# Side-chain edits in a minibinder against molybdopterin converting factor subunit 1

Target, molybdopterin converting factor subunit 1 from unclassified Betaproteobacteria (possibly one domain of the protein): MLHVRMFASIKELTNTEEEFFPYENIETVTDLKKNLSLRGHPWETVFGGGMVVKAAVNKQFVADDFELRDGDEVAFFPPVTGG

Starting binder, 94 residues: SEESESSEAVEELKSLIKLAKKAARAEVTDEEVREDLLTALQMFYDEVKDEDALDADDIQFLIDIMEEILKGRDFPEVTKIFKQLAAVAKKVMQ

Modelled complex:
Amino acid sequence: MLHVRMFASIKELTNTEEEFFPYENIETVTDLKKNLSLRGHPWETVFGGGMVVKAAVNKQFVADDFELRDGDEVAFFPPVTGG
Amino acid sequence: SEESESSEAVEELKSLIKLAKKAARAEVTDEEVREDLLTALQMFYDEVKDEDALDADDIQFLIDIMEEILKGRDFPEVTKIFKQLAAVAKKVMQ
């Protein structure tokens, strides 16, 4: 299982603070974002490529090609808007 | 009053977050590191701006993220402000 957390507008738009996600057919943060987007709206709006979504894995910000492991904690943040 | 003291701590925290963002923009030249710090600081500001909706677990998570970003790096002004921020955050969380 991956422990997924949502912050700020991502939490608001998805109405989700956290969930446990199956670690199946997921290699990278990109794969996780894609799987979330396939749920349809509002997840597609947030994770489907129209928003820039920043990820932290185990409390370290990472690029989307970062490789995930079973048991990882993945947090999603919106981009900085005020500079 | 006790309510006034709590509000003062939240306002101090908001002021420290703004100061930390300014210091990060001035001191951190690595764009990726600067962007990470600013993101964490903005999320922290959003968590504390409404004192009735404070979430201690999320506040601590954001403190931990900033601590990891700063670990092993030489940003003396950002680090100084962050230490003040963490201390005030403990007062706000209880």
């Amino acid at each position: 299982m991956l422990h997924v957390r949502m912050f700020a507008s991502i939490k608001e738009l998805t109405n989700t603070e956290e969930e446990f996600f199956p670690y199946e057919n997921i290699e990278t943060v990109t794969d996780l974002k894609k799987n979330l987007s396939l749920r349809g709206h509002p997840w597609e709006t947030v994770f489907g490529g129209g928003m820039v979504v920043k990820a932290a894995v185990n409390k370290q910000f990472v690029a989307d090609d970062f490789e995930l492991r079973d048991g990882d904690e993945v947090a999603f943040f919106p981009p900085v808007t005020g500079g | 009053s006790e309510e006034s003291e709590s509000s003062e701590a939240v306002e101090e925290l908001k002021s420290l977050i703004k100061l930390a963002k300014k210091a990060a923009r001035a001191e951190v030249t690595d764009e990726e590191v600067r962007e990470d710090l600013l993101t964490a600081l903005q999320m922290f500001y959003d968590e504390v701006k409404d004192e009735d909706a404070l979430d201690a677990d999320d506040i601590q998570f954001l403190i931990d993220i900033m601590e990891e970003i700063l670990k092993g790096r030489d940003f003396p002004e950002v680090t100084k402000i962050f230490k003040q921020l963490a201390a005030v955050a403990k007062k706000v969380m209880q």

The site spans strands and loops of the target, where Phe7, Phe61 and Phe77 lie among the basic residues Arg5, Lys11, Lys54 and Lys59. The helical binder meets it mainly through helices 2 and 3. All structures and effects on binding described here are computed, not measured. Each design is made from, and compared with, the best one so far, called the template.

## 1. Asp36→Leu

Predicted affinity falls when binder Asp36 becomes leucine, and the edit is dropped. In the template, this helix 2 aspartate forms a salt bridge with target Lys54 and rests against target Phe61. The variant cannot be placed reliably on the target, so its contacts are unknown. A purely nonpolar side chain may be a poor neighbor for the lysine's charged tip.

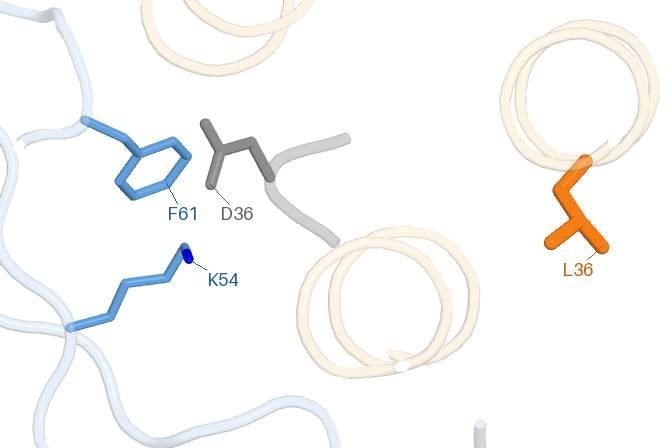
Binder Asp36→Leu, laid onto the template's pose beside target Lys54 and Phe61, with the old side chain in gray, the new one in orange and target residues in blue. In every panel, a dashed line is a polar contact in that particular model; some don't hold up in repeat predictions, and the text doesn't count them.

## 2. Glu68→Asp

Shortening Glu68 to aspartate in binder helix 3 leaves predicted affinity about the same. Both acids only graze target Lys59 and Gln60, so little is lost or gained. The template stands.

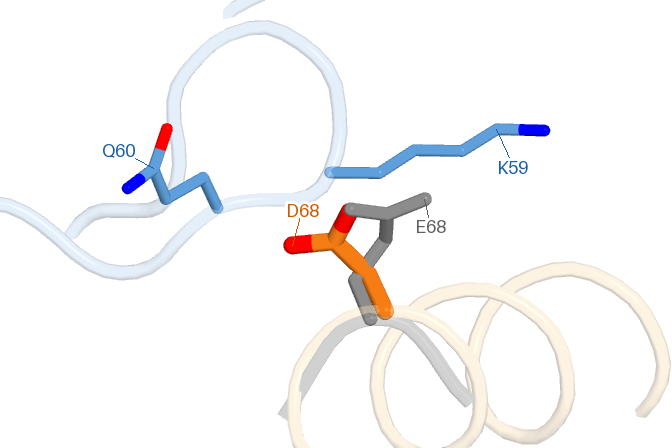
Binder Glu68→Asp with target Lys59 and Gln60.

## 3. Ile65→Ala

The edit Ile65→Ala, also in binder helix 3, has little effect on the predicted stability of the complex. Isoleucine packs against target Lys59, Phe61 and Phe77, whereas alanine just brushes Lys59. The contacts do not explain why this loss is tolerated. Isoleucine stays.

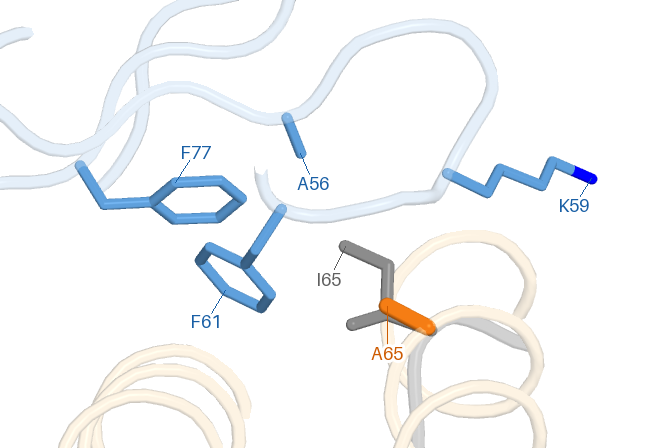
Binder Ile65→Ala with target Ala56, Lys59, Phe61 and Phe77.

## 4. Phe61→Lys

Replacing binder Phe61 with lysine is predicted to destabilize the complex severely. From helix 3, the ring lies against target Arg5, Phe7, Lys59, Glu73, Ala75 and Phe77, and the variant yields no dependable binding pose. Lysine probably fails to fill this space, and it would bring positive charge close to target Arg5 and Lys59. The phenylalanine is retained.

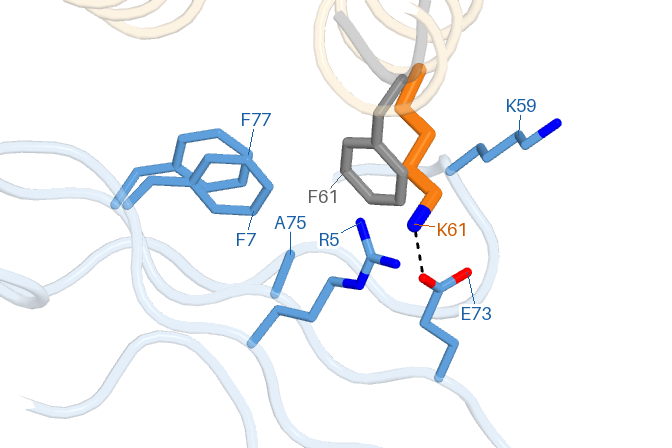
Binder Phe61→Lys with target Arg5, Phe7, Lys59, Glu73, Ala75 and Phe77.

## 5. Asp64→Tyr

With Asp64→Tyr in binder helix 3, predicted affinity falls. The aspartate lies along target Lys59 and forms a salt bridge with it, while the tyrosine variant has no well-defined placement. The edit removes a charge and adds a large ring, and this design alone cannot separate the two effects. It is discarded.

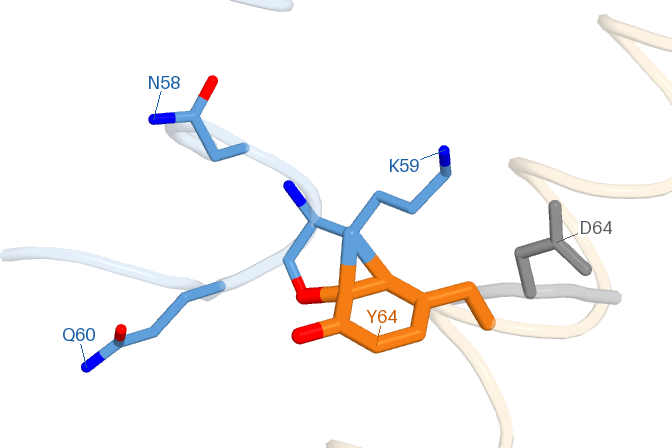
Binder Asp64→Tyr with target Asn58, Lys59 and Gln60.

## 6. Ser4→Leu and Asp36→Leu

Together, binder edits Ser4→Leu and Asp36→Leu are predicted to destabilize the complex. Ser4, in helix 1, has no persistent contact with the target, whereas Asp36 pairs with target Lys54. The pose is again uncertain. Leu36 was unfavorable by itself in design 1 and is the likely cause here. Neither edit is kept.

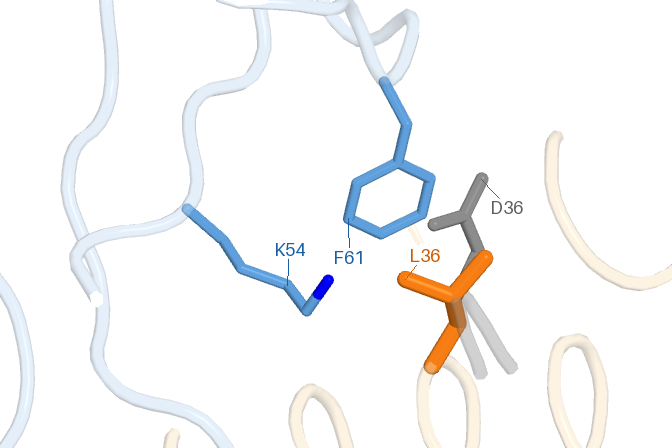
Binder Asp36→Leu with target Lys54 and Phe61.

## 7. Arg25→Gln, Leu62→Val and Asp64→Gly

The binder edits Arg25→Gln, Leu62→Val and Asp64→Gly leave predicted affinity essentially unchanged. In helix 1, position 25 loses its hydrogen bond to the backbone of target Gly83. In helix 3, Val62 packs against target Phe7, where leucine only skimmed target Phe77, and Gly64 gives up the salt bridge to target Lys59. Elsewhere, binder Met43 gains contact with target Phe7 and binder Ile65 loses contact with target Phe77.

Gains and losses may cancel. Still, the salt bridge is dispensable in this combination, which suggests that bulk contributed to the result with Tyr64. The template is unchanged.

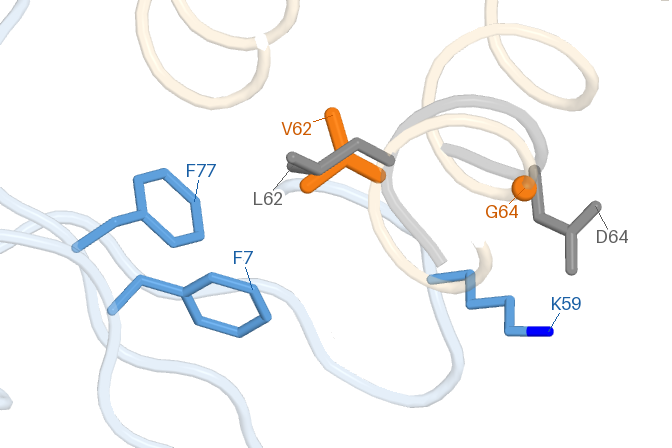
Binder Asp64→Gly and Leu62→Val with target Phe7, Lys59 and Phe77.

## 8. Glu35→Gln

Predicted affinity holds steady with Glu35→Gln in binder helix 2. Neither side chain makes a lasting contact with the target in this setting, consistent with the charge mattering little here. Glutamate remains.

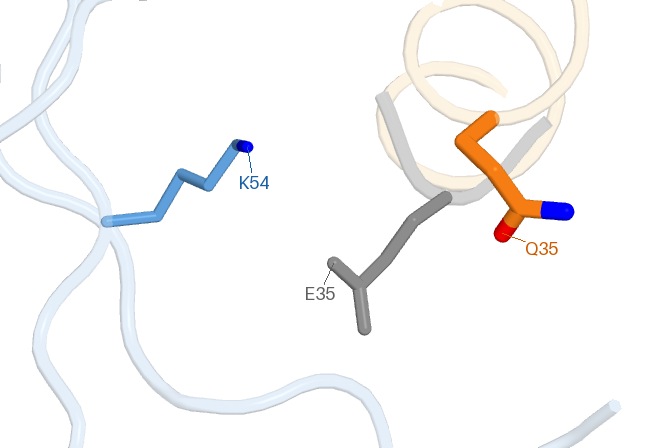
Binder Glu35→Gln with target Lys54.

## 9. Arg25→Tyr, Asp36→Tyr and Asp64→Gln

Combining binder edits Arg25→Tyr, Asp36→Tyr and Asp64→Gln makes predicted affinity fall. The replaced side chains formed a hydrogen bond to the backbone of target Gly83 and salt bridges to target Lys54 and Lys59, respectively. No trustworthy pose emerges for the variant. Positions 25 and 64 tolerated other changes in design 7, so the large ring at 36 is a suspect, but no edit is isolated. All three are dropped.

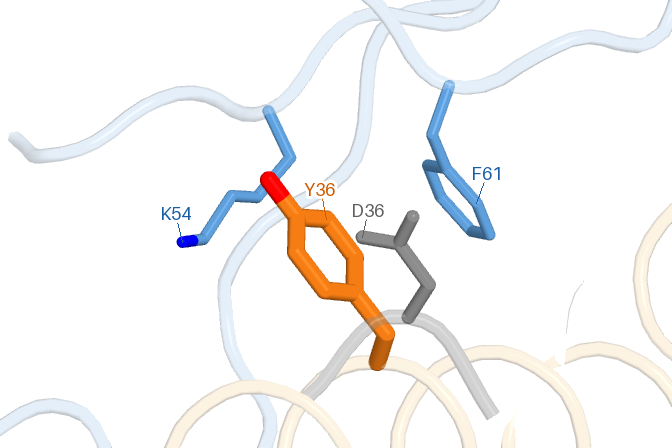
Binder Asp36→Tyr with target Lys54 and Phe61.

## 10. Asp36→Glu

Lengthening binder Asp36 to glutamate is predicted to stabilize the complex. Glu36 still rests against target Phe61 but no longer forms the salt bridge with target Lys54, and the neighboring binder Glu35 now packs against that lysine. The salt bridge from position 36 thus appears unnecessary. A polar side chain may suit the lysine's surroundings, and the extra methylene may let helix 2 settle more favorably. This design becomes the template.

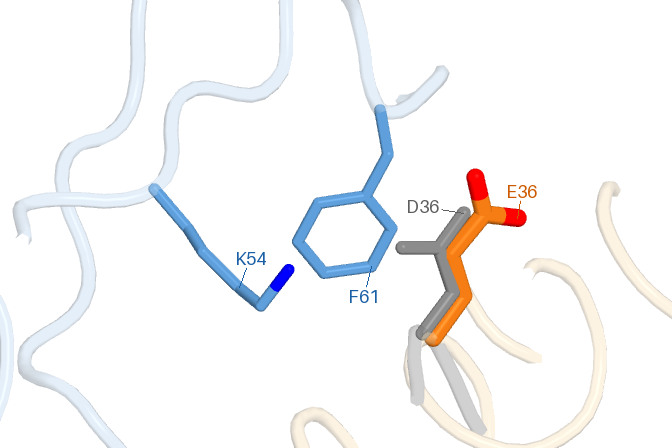
Binder Asp36→Glu with target Lys54 and Phe61.

## 11. Glu68→Asn

Predicted affinity rises with binder Glu68→Asn. Where glutamate made only glancing contact, asparagine hydrogen-bonds to the backbone of target Lys59 and packs against target Gln60. The similarly sized aspartate made no difference in design 2, so the gain probably comes from the amide, which can donate a hydrogen bond as a carboxylate cannot. Asn68 is carried forward.

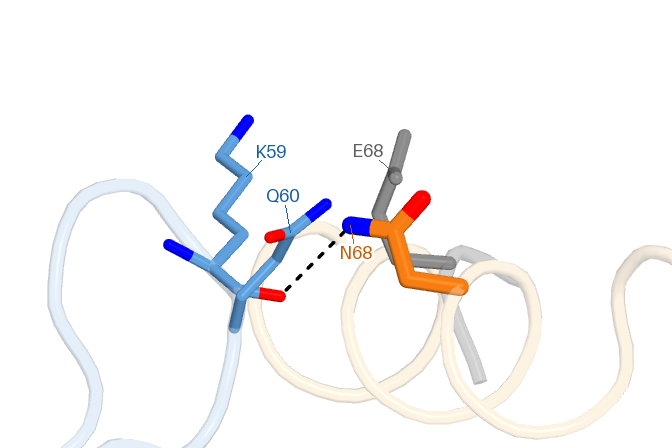
Binder Glu68→Asn with target Lys59 and Gln60.

## 12. Asp57→Ser

Changing Asp57 to serine in binder helix 3 makes no clear difference to predicted affinity. The aspartate scarcely reaches target Arg5, while serine forms a hydrogen bond with it. That bond may merely compensate for removing a negative charge near the arginine. The edit is not adopted.

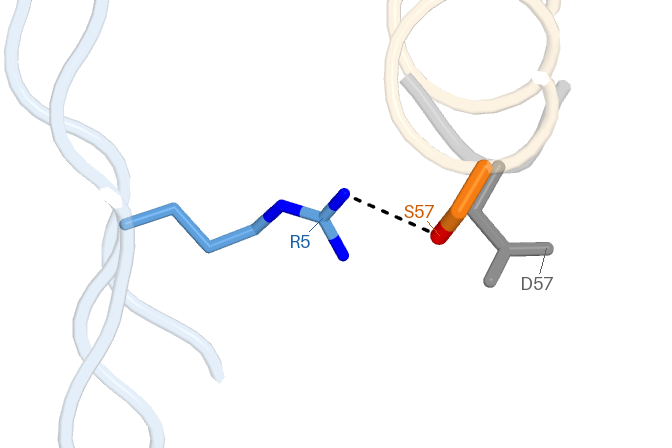
Binder Asp57→Ser with target Arg5.

## 13. Glu2→His and Ile65→Leu

The binder pair Glu2→His and Ile65→Leu is predicted to stabilize the complex. Position 2, in helix 1, has no consistent target contact before or after. Leu65 packs against the same target residues as isoleucine, namely Lys59, Phe61 and Phe77, and binder Met43 gains contact with target Phe7. Since alanine matched isoleucine at 65, any benefit of leucine would more plausibly reflect its shape than nonpolar bulk alone. Neither edit is tested separately, so the credit is shared, and both enter the template.

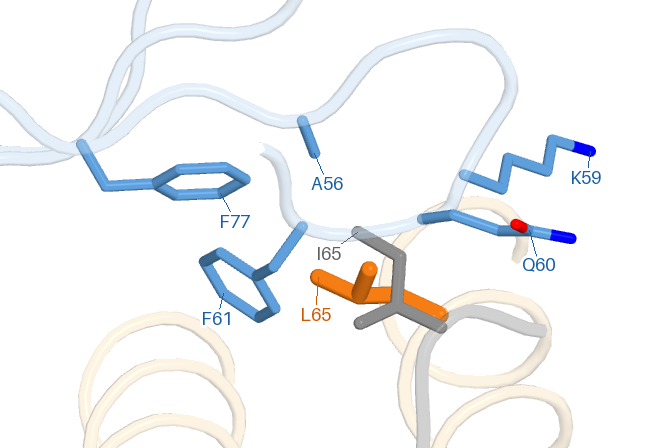
Binder Ile65→Leu with target Ala56, Lys59, Gln60, Phe61 and Phe77.

## 14. Asn68→Trp

Substituting tryptophan for binder Asn68 makes predicted affinity fall sharply. The indole packs against target Gln60, but the hydrogen bond to the backbone of target Lys59 disappears. Glutamate and aspartate also lacked that bond, so the size of the loss may also reflect a ring too large to sit comfortably against this loop. Asparagine stays.

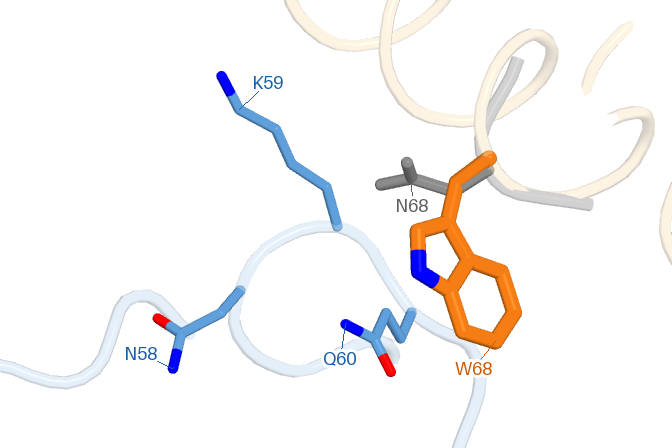
Binder Asn68→Trp with target Asn58, Lys59 and Gln60.

## 15. Glu36→Asn

With binder Glu36→Asn, predicted affinity is about level. Asparagine preserves the contact with target Phe61 and adds a hydrogen bond to target Lys54. A neutral amide serving as well as glutamate suggests that this position needs polarity more than charge. The template keeps Glu36.

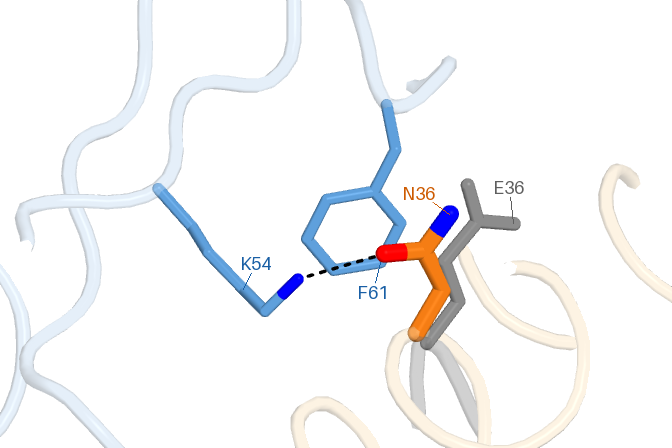
Binder Glu36→Asn with target Lys54 and Phe61.

## 16. Met43→Ala

Trimming Met43 to alanine in binder helix 2 is predicted to stabilize the complex. Methionine lies against target Phe7, Ala8, Phe77 and Pro78, of which alanine retains only Phe77. However, binder Leu38 now packs against target Val80, and binder Leu62 against target Phe77. The long side chain may have been propping the helices away from the surface, so that removing it lets other residues close in. Ala43 joins the template.

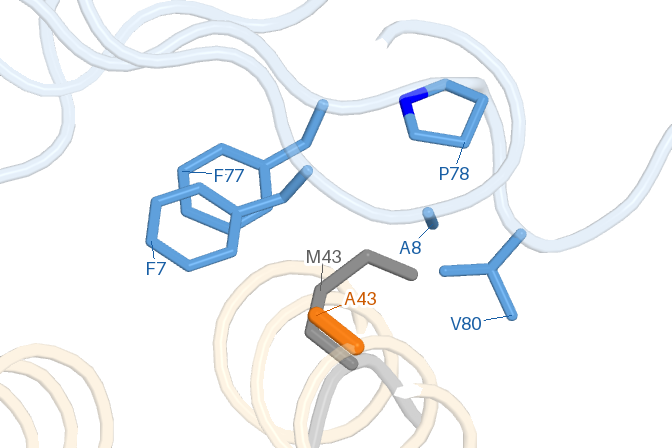
Binder Met43→Ala with target Phe7, Ala8, Phe77, Pro78 and Val80.

## 17. Glu36→Asn, Gln42→Asn and Ile69→Val

Predicted affinity rises when binder edits Glu36→Asn, Gln42→Asn and Ile69→Val are made together. Asn36 again hydrogen-bonds to target Lys54 while touching target Phe61. Asn42, in helix 2, lightly meets target Val80, where glutamine had no stable contact, and Val69, in helix 3, maintains isoleucine's packing against target Phe61. Binder Ala40 also gains contact with that ring, while binder Asp46 and Glu47 come near the like charges of target Glu12 and Glu17, respectively.

All three side chains are shorter than those they replace, which may allow a closer approach. Asn36 alone was neutral on an earlier template, and no single edit can be credited. The set is carried forward.

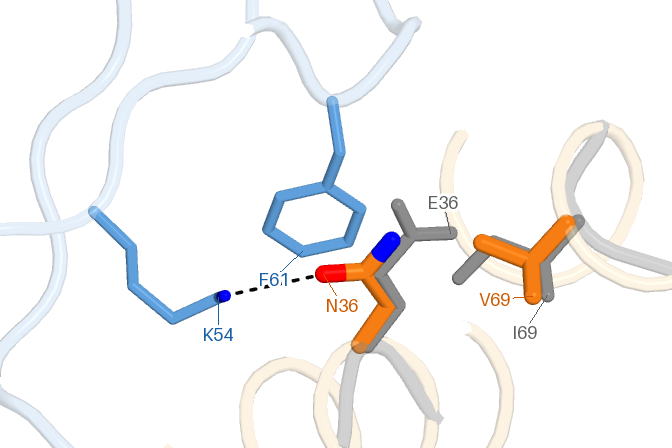
Binder Glu36→Asn and Ile69→Val with target Lys54 and Phe61.

## 18. Asp55→Glu

The binder loop edit Asp55→Glu leaves predicted affinity much as it was. Either acid sits close to target Glu17, so any repulsion presumably persists. Aspartate is retained.

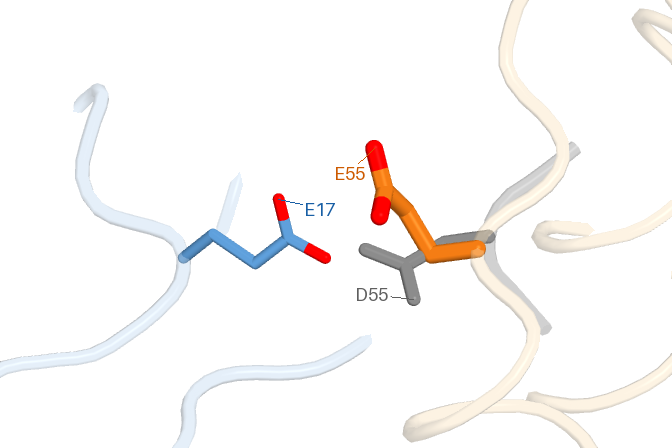
Binder Asp55→Glu with target Glu17.

## The final design and what the predictions favor

Design 17 is the best overall, with a confidently modelled interface and a predicted affinity far above that of the starting binder. It differs from the start by Glu2→His, Asp36→Asn, Gln42→Asn, Met43→Ala, Ile65→Leu, Glu68→Asn and Ile69→Val.

Final binder: SHESESSEAVEELKSLIKLAKKAARAEVTDEEVRENLLTALNAFYDEVKDEDALDADDIQFLIDLMENVLKGRDFPEVTKIFKQLAAVAKKVMQ

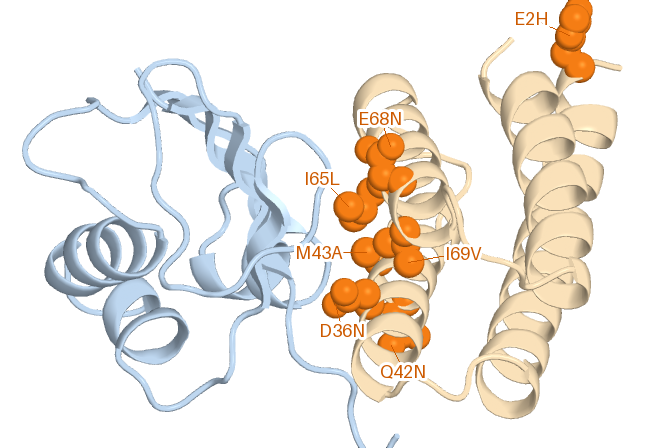
The final complex, with the target in pale blue, the binder in pale orange and side chains that differ from the start as orange spheres.

The predictions favor close nonpolar packing over target Phe7, Phe61 and Phe77. Binder Phe61 appears to be the anchor, reaching target Arg5, Phe7, Lys59, Glu73 and Ala75 in the final model. Binder Thr39, Ala40, Leu62, Leu65 and Val69 extend the packing, and alanine is preferred to methionine at binder position 43.

Around this patch, modest polar side chains are favored: asparagine at binder position 68 for the backbone of target Lys59, and glutamate or asparagine at binder position 36 beside target Lys54. The final model also has salt bridges from binder Glu35, Glu47, Lys49, Asp58 and Asp64 to target Lys54, Lys11, Glu12, Arg5 and Lys59, respectively, though none is individually shown to be essential. Binder acids remain near target Glu12 and Glu17, and the effect of removing them is untested.

The predictions argue against lysine in place of the binder's aromatic anchor, leucine and possibly tyrosine at binder position 36, and large rings at binder positions 64 and 68, which face the target's Lys59 loop.